# Side-chain replacements in a minibinder

The target is a glycerol-3-phosphate dehydrogenase NAD-dependent N-terminal domain-containing protein from Bilateria.

Target sequence: MSFKTKTPLKVAIIGSGNWGSAIAKIVGVNAAKYEEFDYTVKFWVLDETIDGRKLTEIINTQHENVKYLPGHKLSVNVVAVPDLVETAKDADILIFVLPHQFIRRTVDTLAGKIKPSAFAISLIKVG

Starting binder: SFAFKGFRVVIRYDPDRNVIVMRIYSGADHEPSDDRLVFIVTMPPDADPMRELRTALHLHFDVN

Every structure and every effect on binding below is a computer prediction, and none has been measured.

## Phe39Trp

The starting binder is the first reference. Its strand residue Phe39, which rests against the target's Ile121 and Leu123, becomes tryptophan. Here Phe39Trp keeps predicted binding steady. The larger ring touches the same two residues, so its extra surface seems to add little.

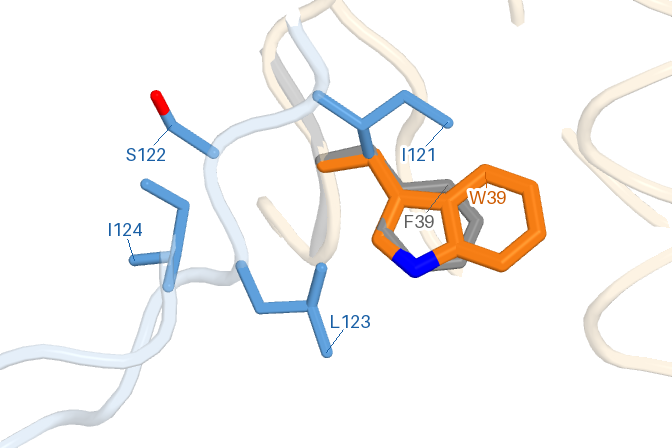
Phe39Trp beside target Ile121 through Ile124, with the old side chain in gray, the new one in orange and target residues in blue. The close-ups each come from a single predicted structure, whose polar contacts are dashed; the text follows the consensus of the predictions, so the two can differ.

## Phe39Leu + Leu59Ser

This variant changes both Phe39 and the binder's helix residue Leu59, which sits against target Val11, Phe37 and Ile93. So here's the deal: it is predicted to bind far worse. No reliable bound arrangement emerges. Putting a small, polar serine into a hydrophobic patch is a plausible cause, though the two replacements are not tested separately.

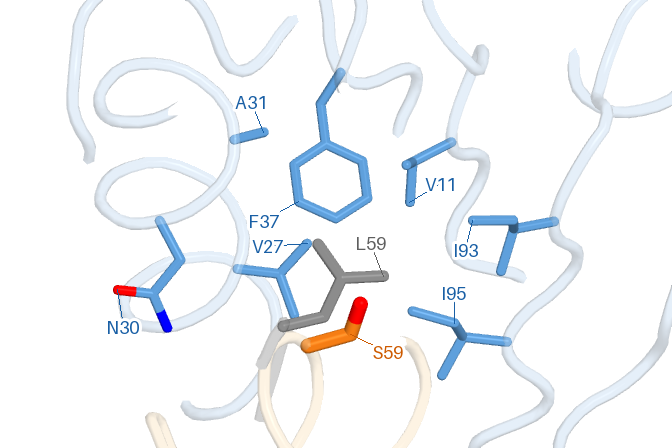
Leu59Ser, laid onto the earlier design's pose, near target Val11, Phe37 and Ile93.

## Leu37Ser

Binder Leu37, in a loop, leans on the target's Ile124. Under the Leu37Ser variant, interaction with the target is expected to be disfavoured. The binder can no longer be placed with confidence, perhaps because serine cannot cover the greasy isoleucine as leucine does.

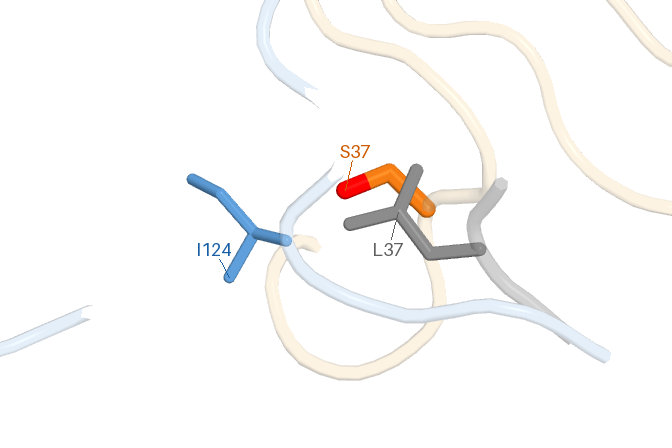
Leu37Ser next to target Ile124.

## Pro44Ile

Another binder loop residue, Pro44, touches target Ser117. The predicted affinity of the Pro44Ile variant, set against the reference, comes out behind. Its position on the target is uncertain. Proline restricts the backbone, and that stiffness may help hold the end of the neighbouring strand in place.

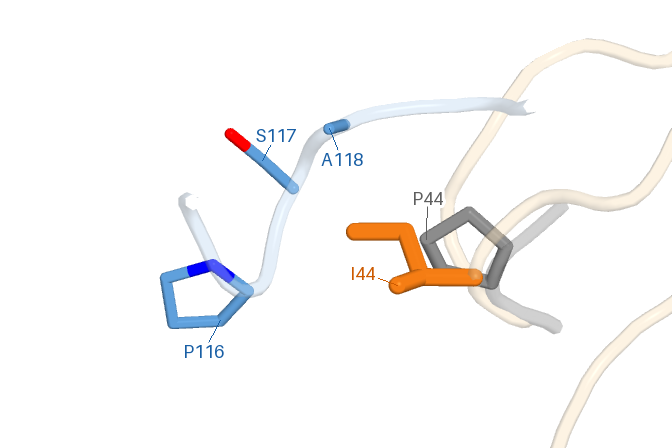
Pro44Ile beside target Pro116, Ser117 and Ala118.

## His58Asn

On the binder's helix, His58 lies against target Tyr34 and hydrogen-bonds to Glu36. Here His58Asn leaves computed binding about level. Asparagine gives up both contacts but makes a backbone hydrogen bond with target Asn30, while binder Leu59 picks up target Ala31. The gains and losses may cancel.

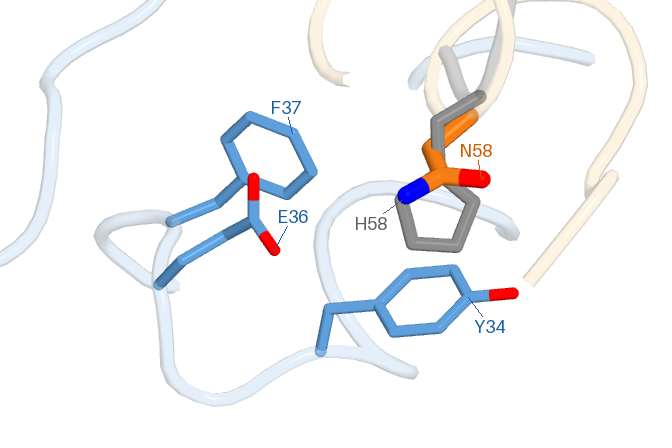
His58Asn near target Tyr34, Glu36 and Phe37.

## His58Arg

The same histidine, with its contacts to target Tyr34 and Glu36, now becomes arginine. This variant is predicted to bind better, and it becomes the reference.

Arg58 lies against the target's Tyr34 and Phe37, forms a salt bridge with Glu36 and makes a backbone hydrogen bond with Asn30. Binder Leu59 and Asp62 also gain contacts with target Ala31 and Asn30, respectively. Asparagine made the backbone bond without benefit, so reaching both aromatic rings is a likelier explanation, perhaps helped by the charge.

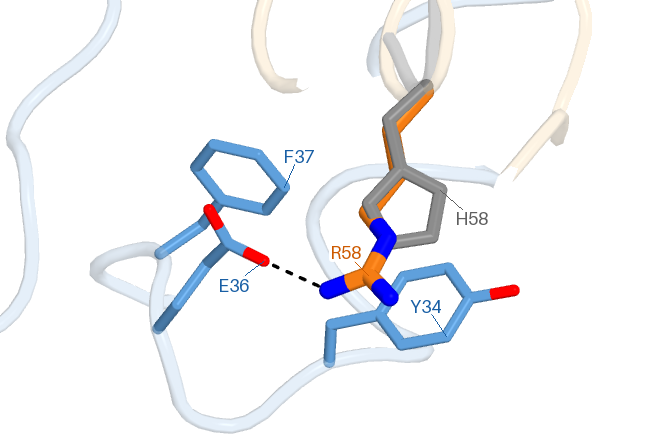
His58Arg near target Tyr34, Glu36 and Phe37.

## Val38Leu

Binder Val38 pairs with target Ile124 through a hydrogen bond between their backbones. Under the Val38Leu variant, the modelled interaction is essentially unaffected. The bond persists, though binder Ala56 loses touch with target Ile121. Either side chain can apparently support this main-chain pairing.

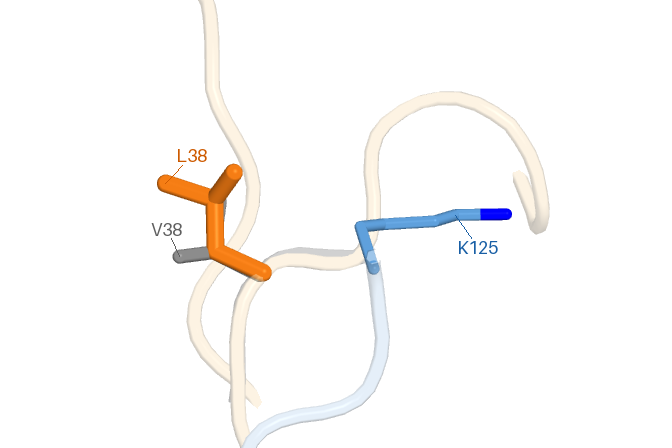
Val38Leu beside target Lys125.

## Phe39Ala

This replacement removes the binder ring that covers target Ile121 and Leu123. The computed affinity of the Phe39Ala variant comes out even with the reference. Alanine only grazes the target strand, and binder Ala56 slips off Ile121, while binder Thr55 gains a hydrogen bond to target Glu36. The ring appears to bring little net benefit.

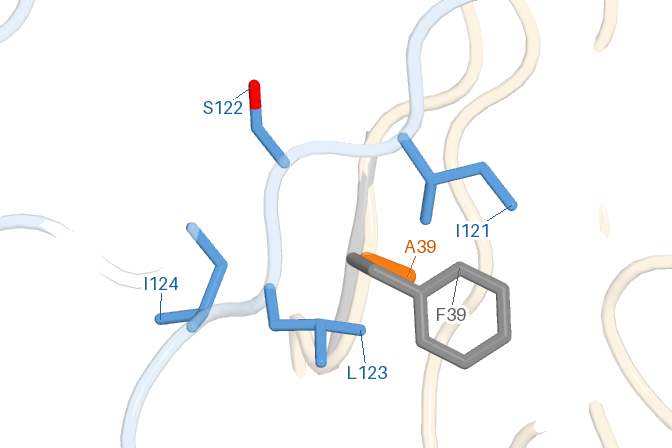
Phe39Ala alongside target Ile121 through Ile124.

## Asp62Gly

The binder's loop residue Asp62 touches target Asn30, forms a salt bridge with Lys33 and hydrogen-bonds to Tyr34. Here Asp62Gly holds predicted binding steady. Glycine makes only a backbone hydrogen bond with Tyr34. The salt bridge may be worth little, as is common where water competes for the charges.

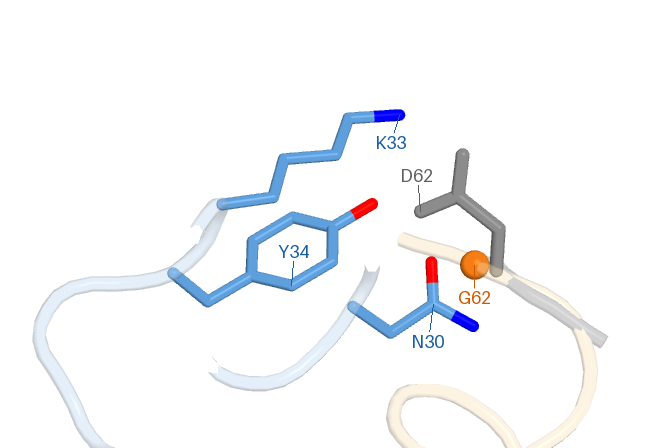
Asp62Gly near target Asn30, Lys33 and Tyr34.

## Ala56Thr

Ala56 points from the binder's helix onto target Ile121. So here's the deal with the Ala56Thr variant: it is predicted to bind better, and Thr56 joins Arg58 in the reference. Threonine touches the same isoleucine, so the contacts alone do not explain the gain. Its larger, branched side chain may fill the space more snugly.

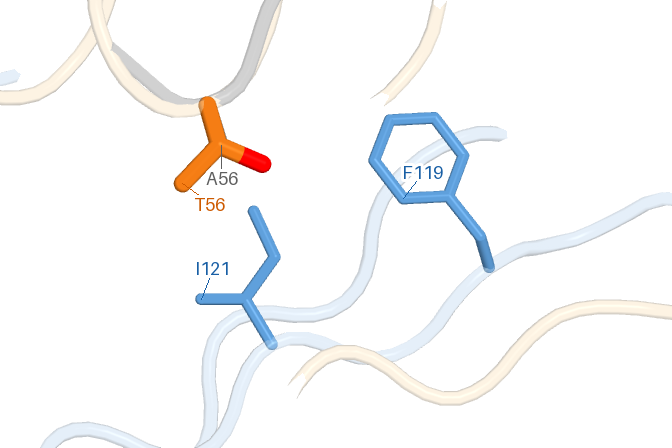
Ala56Thr beside target Phe119 and Ile121.

## Val38Leu with Thr56 in place

In the updated reference, binder Val38 still pairs with the backbone of target Ile124. Under Val38Leu, the interaction is expected to stay much the same. Leucine keeps that hydrogen bond and adds no contact, which probably explains the tie.

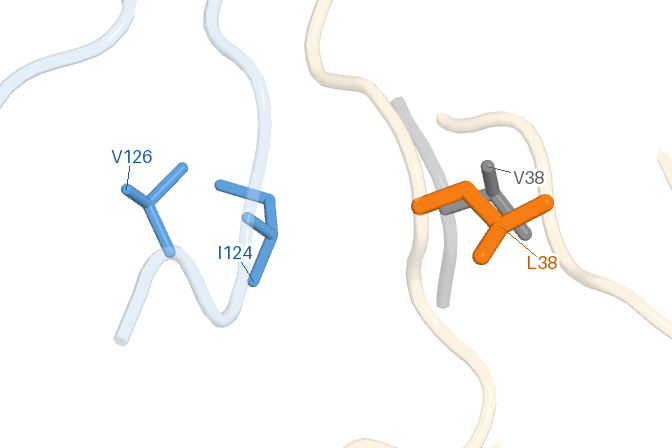
Val38Leu near target Ile124 and Val126.

## Arg58Thr

Binder Arg58 now lies along target Tyr34, Glu36 and Phe37, pairing its charge with the glutamate. The predicted affinity of the Arg58Thr variant comes out even, so arginine stays. Threonine loses the salt bridge but touches both rings and makes a backbone hydrogen bond with target Asn30. This suggests that contact with the rings matters more than a positive charge.

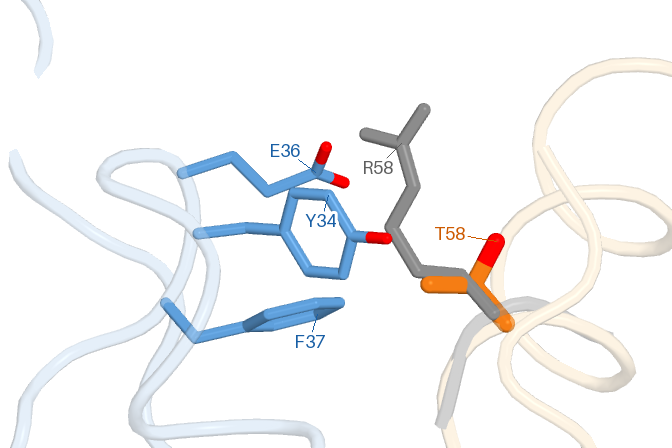
Arg58Thr near target Tyr34, Glu36 and Phe37.

## Val38Leu + Thr42Ile

The binder's Val38 and Thr42 hydrogen-bond to target Ile124 and Ala120, respectively, backbone to backbone. Here Val38Leu + Thr42Ile leaves modelled binding about where it was. Both bonds survive, consistent with these positions working mainly through the main chain.

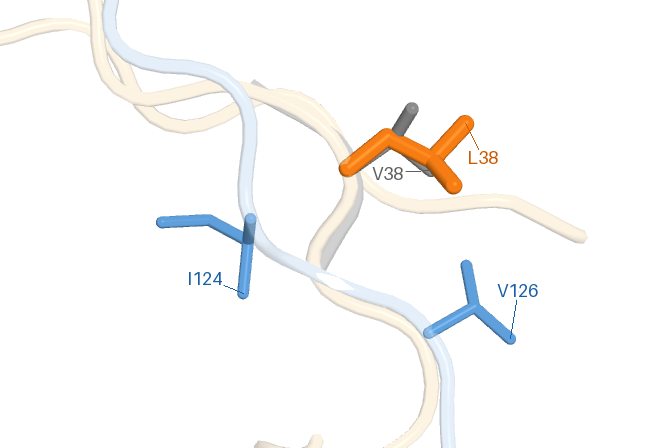
Val38Leu, from the paired variant, near target Ile124 and Val126.

## Glu52Ile + His60Val

On the binder's helix, Glu52 rests on target Phe119, while His60 meets target Ile95, Ile121 and Leu123. The variant replacing both is predicted to bind far better, and both replacements carry forward.

Ile52 keeps the Phe119 contact, whereas Val60 only brushes target Ile26, Asn30 and Leu123. Binder Thr55 now presses against target Glu36, and binder Leu59 reaches target Val27. Burying charged or polar groups against hydrophobic residues costs them their bonds to water, so nonpolar replacements may ease that penalty and let the helix settle. Neither can be credited alone.

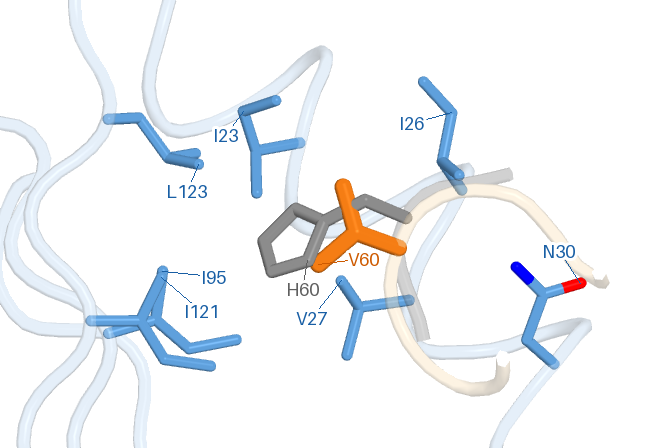
His60Val among target residues including Ile26, Asn30, Ile95, Ile121 and Leu123.

## Val38Leu with Ile52 and Val60 in place

With the helix revised, binder Val38 retains its backbone bond to target Ile124. Under the Val38Leu variant, the computed interaction is again largely unaffected. Leucine makes the same bond, and the helix changes seem to give it nothing new to touch.

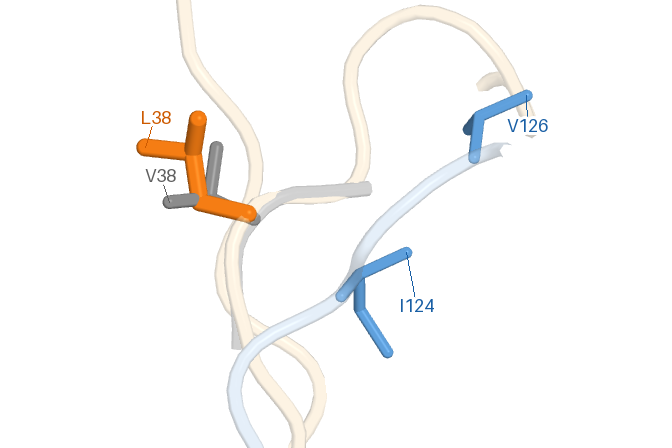
Val38Leu beside target Ile124 and Val126.

## Phe39Ala with Ile52 and Val60 in place

Binder Phe39 still covers target Ile121 and Leu123. The predicted affinity of the Phe39Ala variant, set against this reference, comes out ahead, and Ala39 is kept.

Alanine itself hardly reaches the target, but binder Val60 now settles onto Leu123. Binder Asp62 and Asn64 also gain contacts with target Asn30 and Tyr34, respectively. Removing the ring may make room for the revised helix to approach. The same replacement was neutral earlier, so its value appears to depend on the surrounding residues.

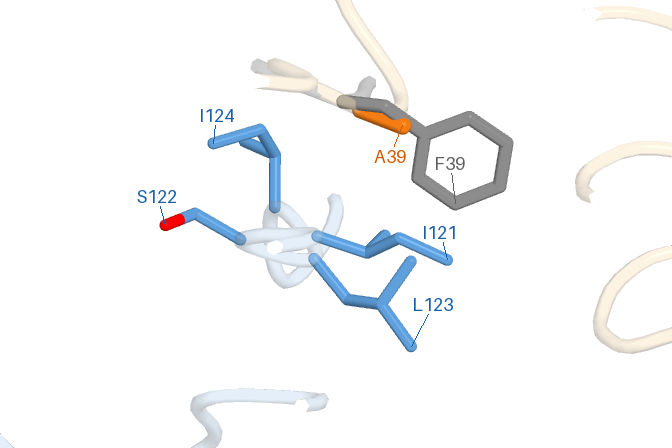
Phe39Ala alongside target Ile121, Ser122, Leu123 and Ile124.

## Leu59Phe

Binder Leu59 now nestles among target Val11, Val27, Ala31, Phe37, Ile93 and Ile95. Here Leu59Phe lowers predicted binding. The ring keeps most of those neighbours but trades Ile93 for Asn30. Binder Val41 also loses target Phe119, and binder Thr55 loses target Glu36. Phenylalanine is probably too bulky for this pocket and pushes other parts of the interface apart.

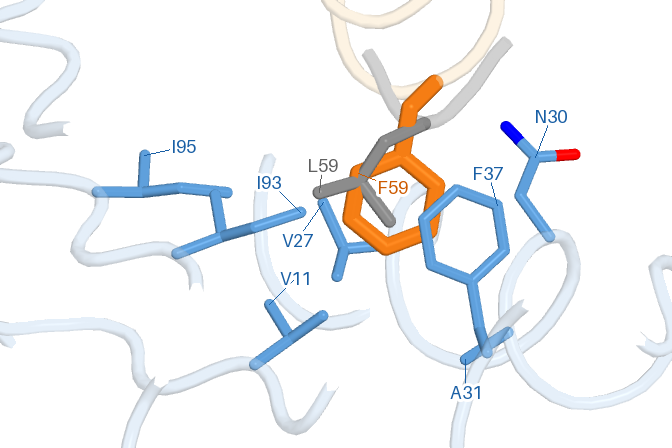
Leu59Phe among target Val11, Val27, Asn30, Ala31, Phe37, Ile93 and Ile95.

## Thr55Tyr

Binder Thr55 touches target Glu36, Phe37 and Phe119, and hydrogen-bonds to the glutamate. So here's the deal with the Thr55Tyr variant: it is predicted to bind about the same. Tyrosine keeps those neighbours and reaches target Leu9, while binder Arg58 gains a backbone bond with target Asn30. Losing the Glu36 hydrogen bond may offset these gains.

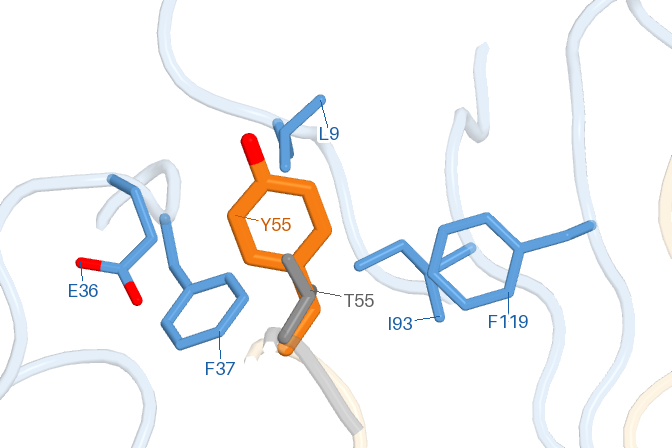
Thr55Tyr near target Leu9, Glu36, Phe37, Ile93 and Phe119.

## Asp62Asn

This replacement removes the charge from binder Asp62, which touches target Asn30, forms a salt bridge with Lys33 and hydrogen-bonds to Tyr34. Under Asp62Asn, the interaction is expected to be roughly unchanged. Asparagine hydrogen-bonds to Asn30 instead, binder Arg58 gains a backbone bond with that same residue, and binder Leu59 loses target Ala31. As with glycine, the charge looks dispensable.

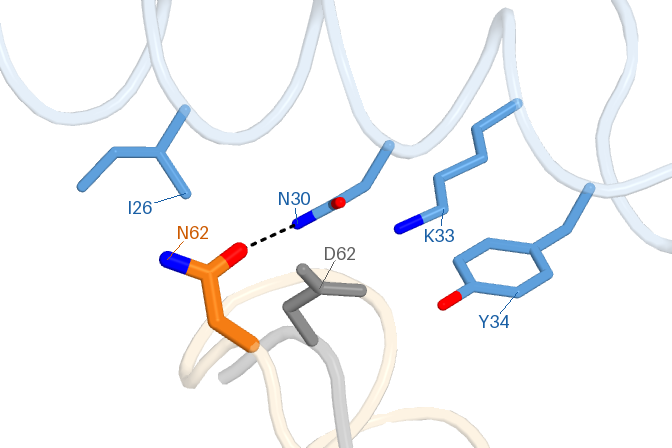
Asp62Asn near target Ile26, Asn30, Lys33 and Tyr34.

## What this target wants from a binder

The best design overall carries Phe39Ala + Glu52Ile + Ala56Thr + His58Arg + His60Val and is predicted to bind far better than the start.

Final binder: SFAFKGFRVVIRYDPDRNVIVMRIYSGADHEPSDDRLVAIVTMPPDADPMRILRTTLRLVFDVN

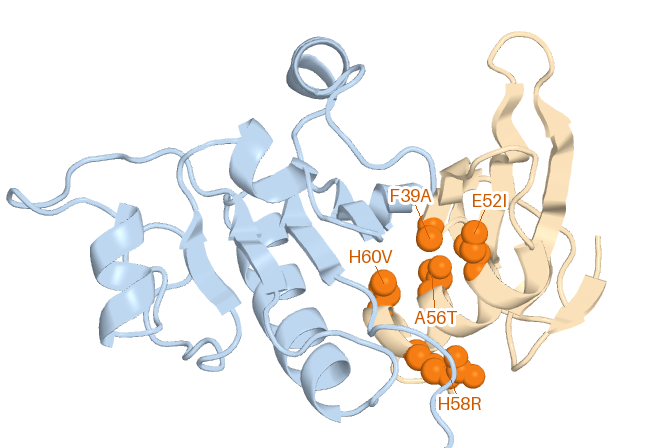
The final complex, with the target in pale blue, the binder in pale orange and side chains that differ from the start as orange spheres.

The predictions favour a binder strand whose positions 38, 40 and 42 pair with the backbones of target Ile124, Ser122 and Ala120. The side chains tried at 38 and 42 make little difference, but the flanking Leu37 and Pro44 are worth keeping.

On the binder's helix, they favour leucine at 59 in the target's hydrophobic pocket, threonine at 56 against target Ile121, and a residue at 58, such as arginine or threonine, that reaches both target Tyr34 and Phe37. Isoleucine at 52 and valine at 60 are favoured as a pair, and with them in place, so is a small residue at 39. Positions 55 and 62 tolerate the alternatives tried.

The predictions argue against serine at 37, isoleucine at 44, phenylalanine at 59 and probably serine there too. They also disfavour keeping the polar Glu52 and His60 together against the target's hydrophobic face, which seems best served by nonpolar side chains of modest size.